# Binding a Nonpolar Patch Rimmed with Charge

A nonpolar patch surrounded by charged side chains poses a double problem. A binder has to cover the hydrocarbon closely, yet every polar group it takes out of water needs a new partner. Our target, an RNA-binding S4 domain-containing protein from the Telluria group, presents such a site: a helix exposing proline, isoleucine and leucine, with an arginine and several glutamates nearby.

Target sequence: MSDVRIDKWLWAARFFKTRQLAIDAIDKGKVKLSSGERIKPSRNAKLGERLHIDNGADEWDVLVVGISGKREGAPIARLLYEESEESLARRAALIERKKLFPEPFADNKGRPTKRDRRAWERATTK

Starting minibinder, 66 residues: MSPYRIMTREILDELERRVTHPMFIARVELYKRELREARSEAALERLYRQAVNLRDIFLEYLRENQ

Computed backbone of the complex, before any changes:
Amino acid sequence: MSDVRIDKWLWAARFFKTRQLAIDAIDKGKVKLSSGERIKPSRNAKLGERLHIDNGADEWDVLVVGISGKREGAPIARLLYEESEESLARRAALIERKKLFPEPFADNKGRPTKRDRRAWERATTK
Amino acid sequence: MSPYRIMTREILDELERRVTHPMFIARVELYKRELREARSEAALERLYRQAVNLRDIFLEYLRENQ
Repeated sequence: MSDVRIDKWLWAARFFKTRQLAIDAIDKGKVKLSSGERIKPSRNAKLGERLHIDNGADEWDVLVVGISGKREGAPIARLLYEESEESLARRAALIERKKLFPEPFADNKGRPTKRDRRAWERATTK
Repeated sequence: MSPYRIMTREILDELERRVTHPMFIARVELYKRELREARSEAALERLYRQAVNLRDIFLEYLRENQ
């Protein structure tokens, strides 16, 4: 299977609008291993690696779980990575605060969302 | 038996019947394997959240491809 450079992977995963923006971010240390280790844009993306990604709009902490150099729609792009629970909670809380603050099913670590509660109720069955 | 195991299995079985894109197929298979291997409540809860997220992504995929 063809190797995919991390700069191309970042673009395919839709963290950056263009491949050049991904390259620039890597060179500026905005994309690195979660250990803090800097990387080169030409490094191949590897399944199981954790990345810290600062794409200007947000900060992400993700596990690489798929390899593709093809930039498909957003749903397919999201299959390339899994965001850590901490990163997801942080971003979700920020997004909710920027909106009009309907009191959401809150950022309770490990607790299900409203959809999760409905699924939970079905699984435990009445 | 953990409710997370039951709920996760229901989601993955539904997805398995509906997915056609190779990336979805691969992820469903991975999560089903991890569900069989999970031994702790924490692992089961994590898998449940992953399965819910996968289903949400799949529903969005269907909307974009209709």

All the structures here, and all verdicts on whether a mutation helps, harms or preserves binding, are computed rather than measured.

At the start, binder residues M23 and F24 on helix 2, with I57 and Y61 on helix 3, cover the target patch formed by P75, I76, L79 and L80. Binder H21 hydrogen-bonds to target E72, binder R27 to the backbone of target L79, and binder Y31 and Q50 to target E82. Binder E60 forms a salt bridge with target R78. Mutations always refer to the binder, and each mutant is built on the best design so far.

## 1. D56Y

The D56Y mutant, set against the starting design, is predicted to be an equivalent binder. Neither aspartate nor tyrosine at this helix 3 position keeps in contact with the target, although the binder settles somewhat differently. D56 stays.

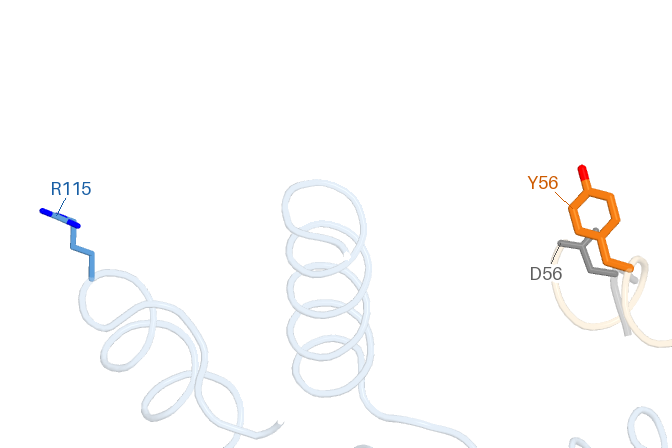
D56Y near target R115, with the old side chain in gray, the new one in orange and the target residue in blue. Throughout, dashed lines are the polar contacts of just the one model drawn; the text counts only contacts that most of the models share.

## 2. H21A

Per the model, binding after H21A moves sharply downward. The loop histidine hydrogen-bonds to target E72 and rests against target I76, and a methyl group can supply neither the bond nor the ring's surface. The mutant cannot be placed reliably on the target, so this explanation is an inference. H21 stays.

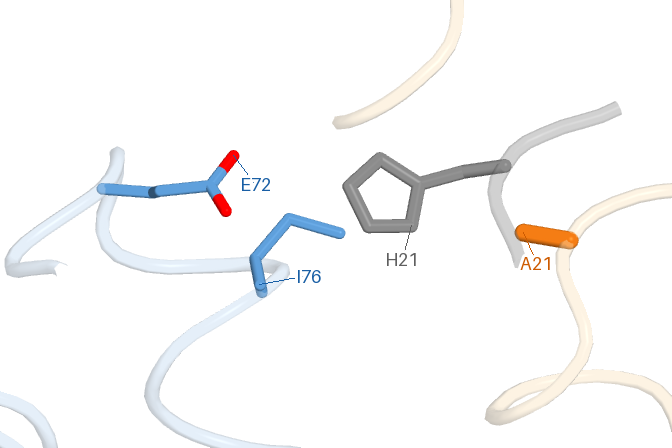
H21A with target E72 and I76.

## 3. M7L/R49L/E60Y

With M7L/R49L/E60Y, predicted binding suffers. Binder Y60 still lies against target P75 but lacks the glutamate's salt bridge to target R78. Position 49 trades a glancing contact with target E85 for packing against target A92, while position 7 stays clear.

In the altered pose, binder N53 and D56 gain polar contacts with target R91. The lost salt bridge may outweigh these gains, but the mutations cannot be judged separately. None is kept.

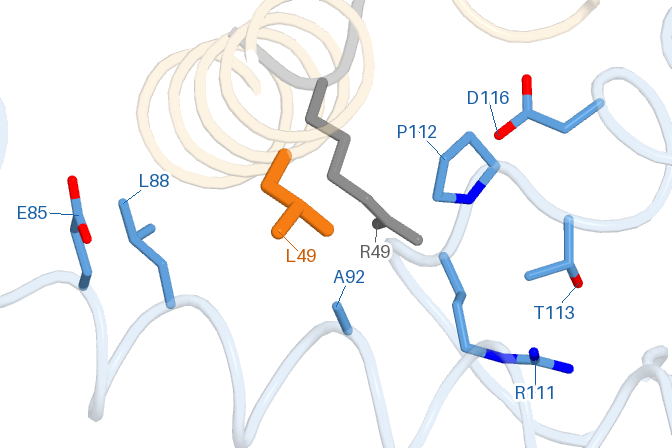
R49L with target E85, L88, A92, R111, P112, T113 and D116.

## 4. I6Y/M7F/Q50N

Note on I6Y/M7F/Q50N: modelled binding stays put. The binder repositions, and two previously uninvolved helix 1 positions reach the target: Y6 meets target W120 and A123, and F7 meets target P112, D116, R117 and W120. The shorter N50 loses the hydrogen bond to target E82. Gain and loss may cancel, or both may matter little. We keep the starting design.

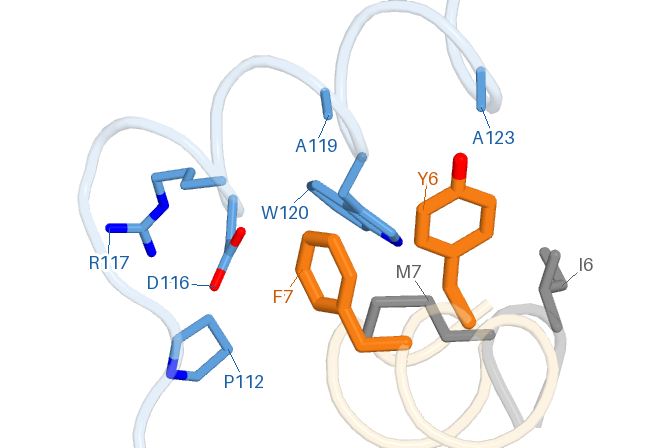
M7F and I6Y with target P112, D116, R117, A119, W120 and A123.

## 5. Q50H/N53R

The Q50H/N53R mutant is a stronger predicted binder than the starting design. Histidine preserves the hydrogen bond from position 50 to target E82. Binder R53 just grazes target L88, where asparagine had no lasting partner, and binder I57 loses contact with target R78.

These contacts do not readily explain the gain, though added positive charge may suit the nearby target glutamates. This becomes the best design so far.

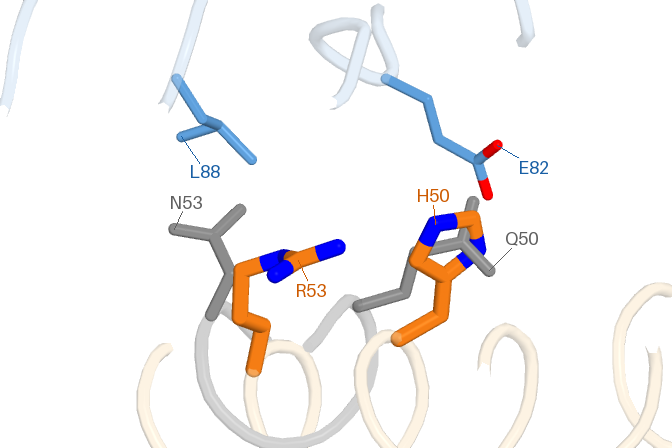
Q50H and N53R with target E82 and L88.

## 6. H21K

Per the model, binding after H21K moves steeply downward from the best design so far. Lysine replaces the hydrogen bond to target E72 with a salt bridge and still touches target I76. Elsewhere, binder R53 settles against target L88, while binder M23 and I57 lose target G66 and L79, respectively.

Since alanine and lysine both fare badly, the site probably needs the shape and bonding geometry of the histidine ring. H21 stays.

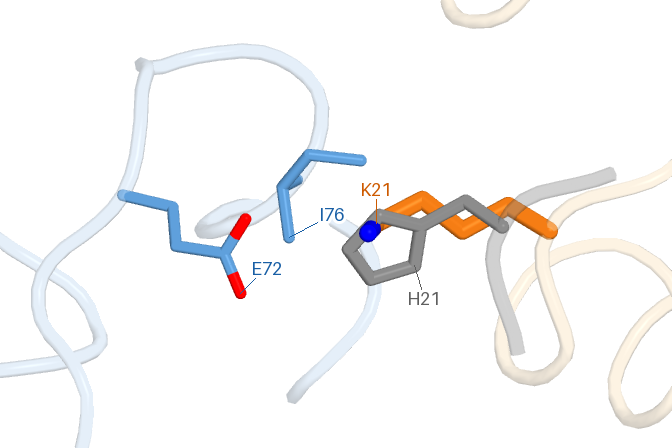
H21K with target E72 and I76.

## 7. R27E/E45G/L54V

In the case of R27E/E45G/L54V, predicted binding suffers badly. Binder R27 donates hydrogen bonds to the backbone of target L79 and Y81, whereas glutamate only leans against L79. Position 45 is off the interface, and V54 loses a faint contact with target L79. As the pose adjusts, binder R53 and I57 reach target R78, and binder R49 loses its salt bridge to target E85.

Charge reversal beside an acidic surface is a likely cause, though glycine and valine may also weaken helix 3. All three are discarded.

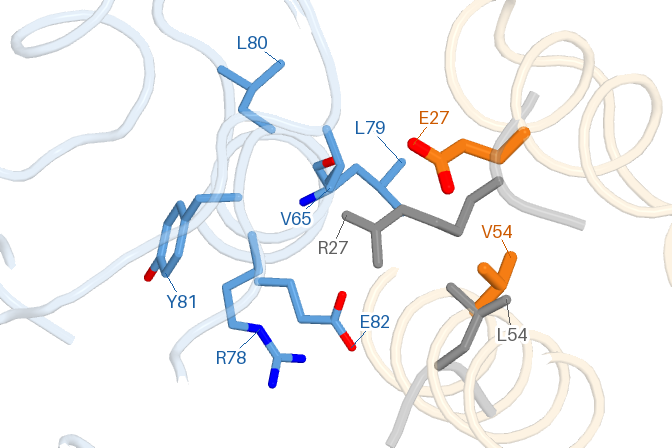
R27E and L54V with target V65, R78, L79, L80, Y81 and E82.

## 8. Y31K/H50Q/Q66M

Note on Y31K/H50Q/Q66M: computed binding goes up. K31 forms a salt bridge with target E82, where tyrosine offered a hydrogen bond and packing. Position 50 returns to glutamine and now touches that glutamate without a hydrogen bond, while position 66 stays free. Binder R46, R53 and I57 gain contacts with target E85, L88 and R78, respectively, and contacts from binder M23 to target G66 and binder I57 to target L79 lapse.

The new charge pair is a plausible cause, but it is not tested alone. All three mutations carry forward.

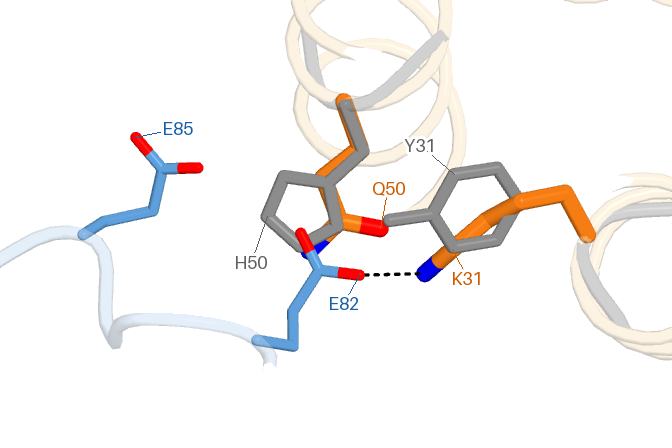
H50Q and Y31K with target E82 and E85, the old binder overlaid on the new pose.

## 9. M1P

The M1P mutant, set against the best design so far, is expected to bind about equally well. Neither residue at the N terminus engages the target. A change of pose brings binder R55 and L59 against target W120, with no evident benefit. M1 stays.

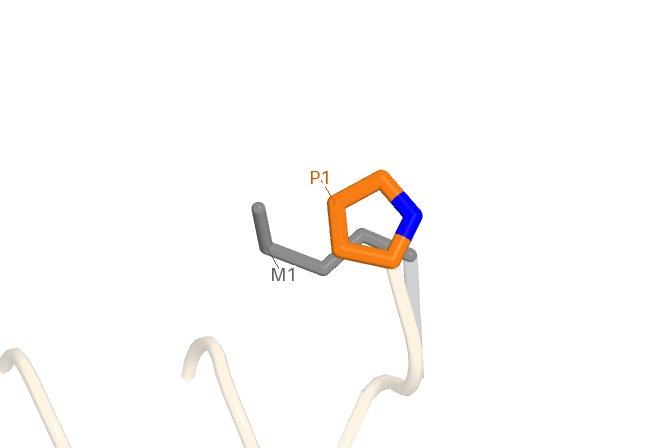
M1P, the old binder overlaid on the new pose, with no target residue near enough to draw.

## 10. R53N/D56E

Per the model, binding after R53N/D56E moves downward. In the best design so far, R53 pairs with target E85 and lies along target L88. The short, neutral asparagine only brushes target R78. Position 56 remains out of contact, binder Q50 leaves target E82, and binder E34 comes close to that like charge.

Losing the arginine's reach and charge is the likelier explanation, consistent with mutant 5. Neither mutation is kept.

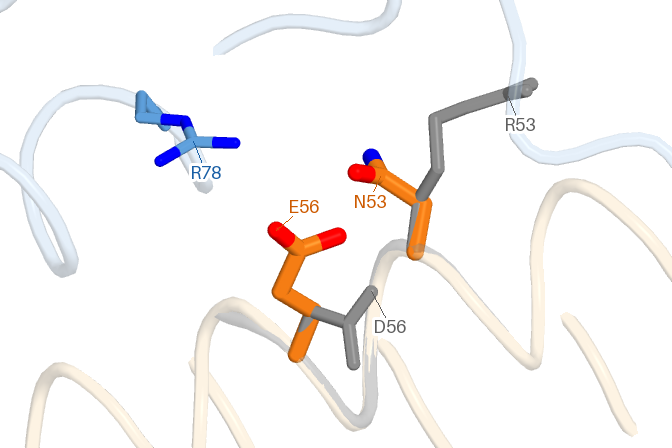
R53N and D56E with target R78, the old binder overlaid on the new pose.

## 11. R46L/R53P/I57K

With R46L/R53P/I57K, predicted binding suffers severely. Beforehand, binder R46 touches target E85, binder R53 engages target E85 and L88, and binder I57 covers target P75 and R78. Afterward, no dependable arrangement of the complex emerges. Proline may disrupt helix 3, and lysine would put a positive charge beside target R78, but both are inferences. The mutant is set aside.

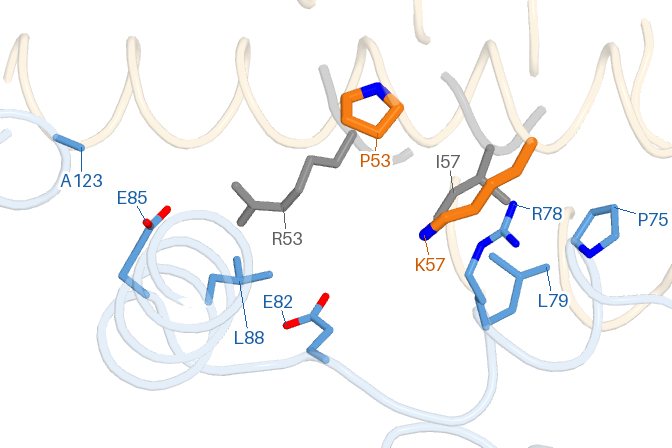
I57K and R53P with target P75, R78, L79, E82, E85, L88 and A123.

## 12. R27Q/R46E/L59Q

Note on R27Q/R46E/L59Q: modelled binding goes down. By now binder R27 hydrogen-bonds to the backbone of target R78, L79 and Y81 and pairs with target E82. Glutamine instead bonds to the backbone of target V65. Binder E46 faces a like charge in target E85, and position 59 has no partner.

Binder R53 leaves target E85 and L88 for the vacated backbone of R78 and Y81, apparently without making up the loss. Either arginine replacement could contribute, and nothing is kept.

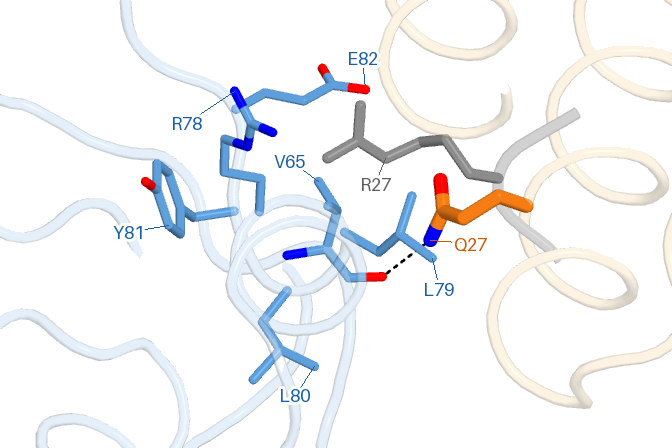
R27Q with target V65, R78, L79, L80, Y81 and E82.

## 13. F24Y

The F24Y mutant, set against the best design so far, is predicted to be a much weaker binder. Both rings sit against target I76 and L79, so the contacts alone do not explain the drop. Perhaps the added hydroxyl crowds a close fit, or is taken out of water without finding a partner. F24 stays.

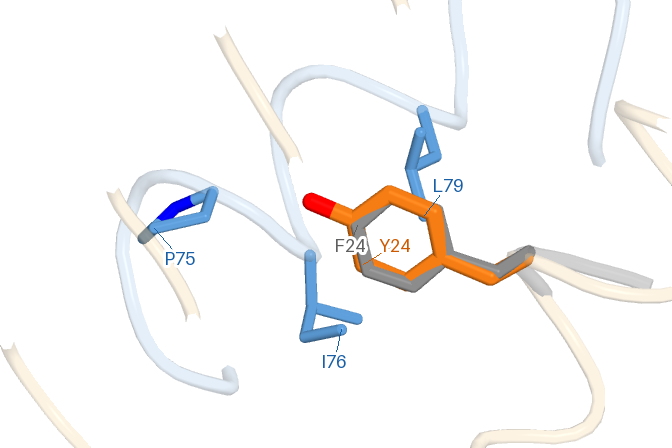
F24Y with target P75, I76 and L79.

## 14. M23L

Per the model, binding after M23L moves upward. Leucine keeps methionine's contacts with target L79 and L80 but gives up I76, and binder E34 approaches the like charge of target E82. Neither change accounts for a gain. Leucine is less flexible than methionine, so it may cost less to fix in place. This mutation is tested alone and earns the credit, and L23 carries forward.

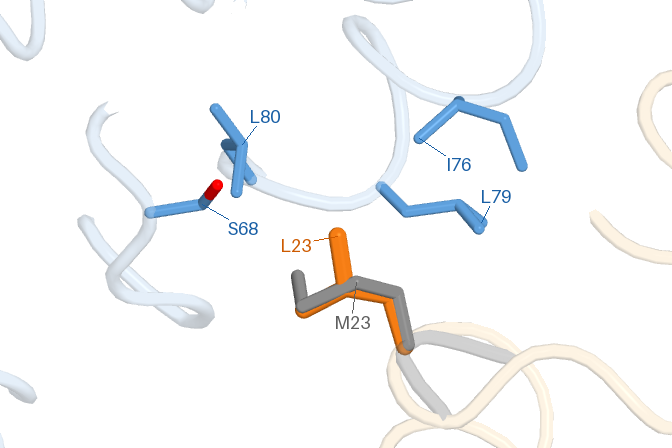
M23L with target S68, I76, L79 and L80, the old binder overlaid on the new pose.

## 15. F24L/E60Y

In the case of F24L/E60Y, computed binding suffers greatly. Binder L24 reaches target L79 but no longer I76. Binder Y60 keeps target P75 and forfeits the salt bridge to R78, while binder I57 gains target L79.

Together with F24Y, this suggests that position 24 needs both the size and the nonpolar character of phenylalanine, though E60Y may share the blame. Neither is kept.

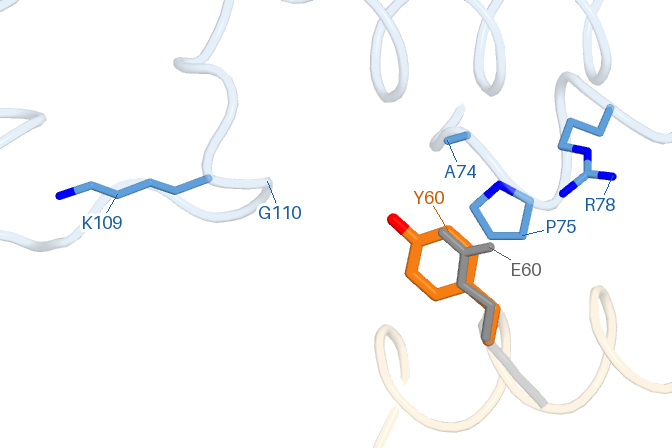
E60Y with target A74, P75, R78, K109 and G110.

## 16. R27V/L59K

Note on R27V/L59K: predicted binding goes down. Valine only skims target V65 and L79, and it cannot reproduce the arginine's backbone hydrogen bonds or salt bridge to target E82. Position 59 stays off the interface. The binder moves, its R53 exchanging target E85 and L88 for the backbone of R78, and its I57 meeting target L79. The best design so far stands.

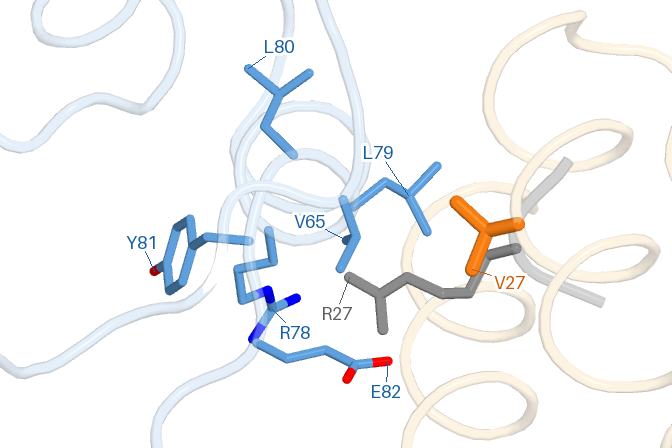
R27V with target V65, R78, L79, L80, Y81 and E82.

## 17. R27V/A42R

The R27V/A42R mutant is a weaker predicted binder than the best design so far. Position 42 has no target partner before or after. V27 again lacks the arginine's polar bonds, and in the altered pose binder Q50 loses target E82 and binder R53 loses its salt bridge to target E85.

Two similar losses with different companion mutations point to R27V as the probable cause. Neither mutation is kept.

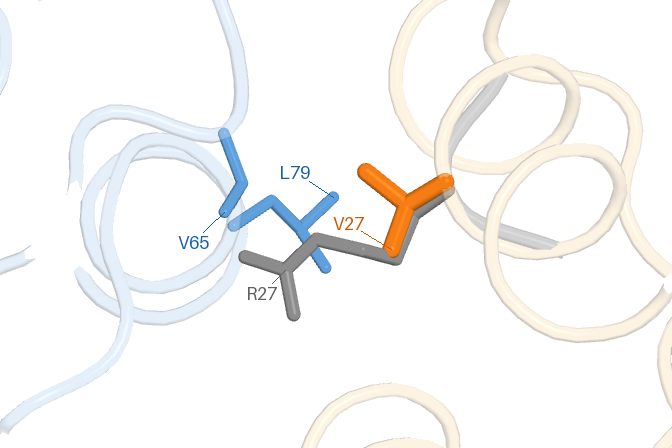
R27V with target V65 and L79, the old binder overlaid on the new pose.

## 18. R46L

Per the model, binding after R46L moves neither up nor down. In the best design so far, R46 makes only marginal contact with target E85. Leucine rests against that glutamate in an adjusted pose. A positive charge here therefore seems dispensable, but with no gain, R46 stays.

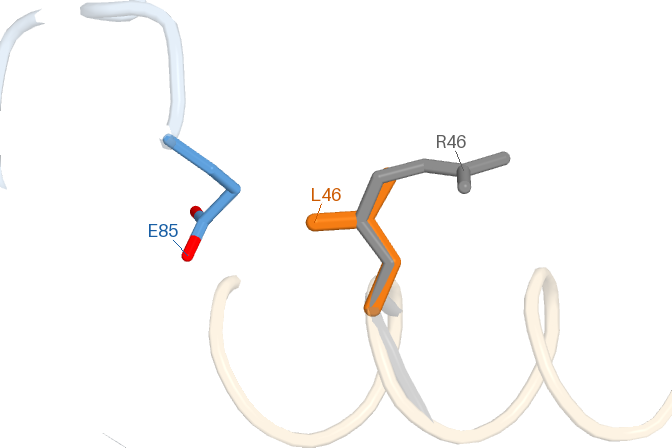
R46L with target E85, the old binder overlaid on the new pose.

## 19. E14I/L62F

With E14I/L62F, predicted binding is essentially unaffected. Position 14 on helix 1 and position 62 on helix 3 make no lasting contact in either form, so the added hydrocarbon presumably covers nothing on the target. Neither mutation is kept.

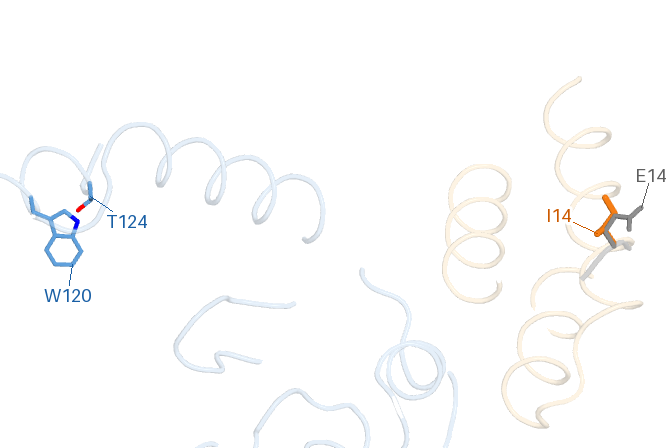
E14I with target W120 and T124.

## What this target wants from a binder

The best design overall is mutant 14, which differs from the start by M23L/Y31K/N53R/Q66M. It is predicted to bind far better than the start, and its interface is modelled with confidence.

Final sequence: MSPYRIMTREILDELERRVTHPLFIARVELKKRELREARSEAALERLYRQAVRLRDIFLEYLRENM

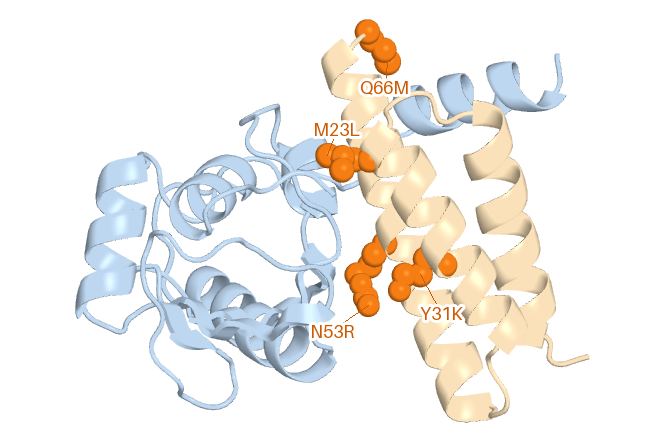
The final complex, with the target in pale blue, the binder in pale orange and the side chains that differ from the start as orange spheres.

The predictions favor a closely fitted nonpolar center. Leucine is preferred to methionine at binder position 23, against target L79 and L80, and phenylalanine is preferred at 24, against target I76 and L79. Binder I57, Y61 and E64 complete the cover around target P75, though their individual roles are untested.

Around that center, they favor polar side chains of particular shapes: histidine at binder position 21 for target E72 and I76, and arginine at 27 for the exposed target backbone and E82. Long, positive side chains at binder positions 31 and 53 appear to suit target E82 and E85, and binder R49 and E60 pair with target E85 and R78, respectively. Support for all these charged residues comes from combined mutations, so it is less direct.

The predictions argue against replacing binder H21 or R27, adding a hydroxyl to F24 and, more tentatively, shrinking F24, putting proline in helix 3 or charging position 57. They show no clear reward for extra hydrophobic groups away from the main patch. They favor fitting that patch closely and giving its charged rim complementary partners.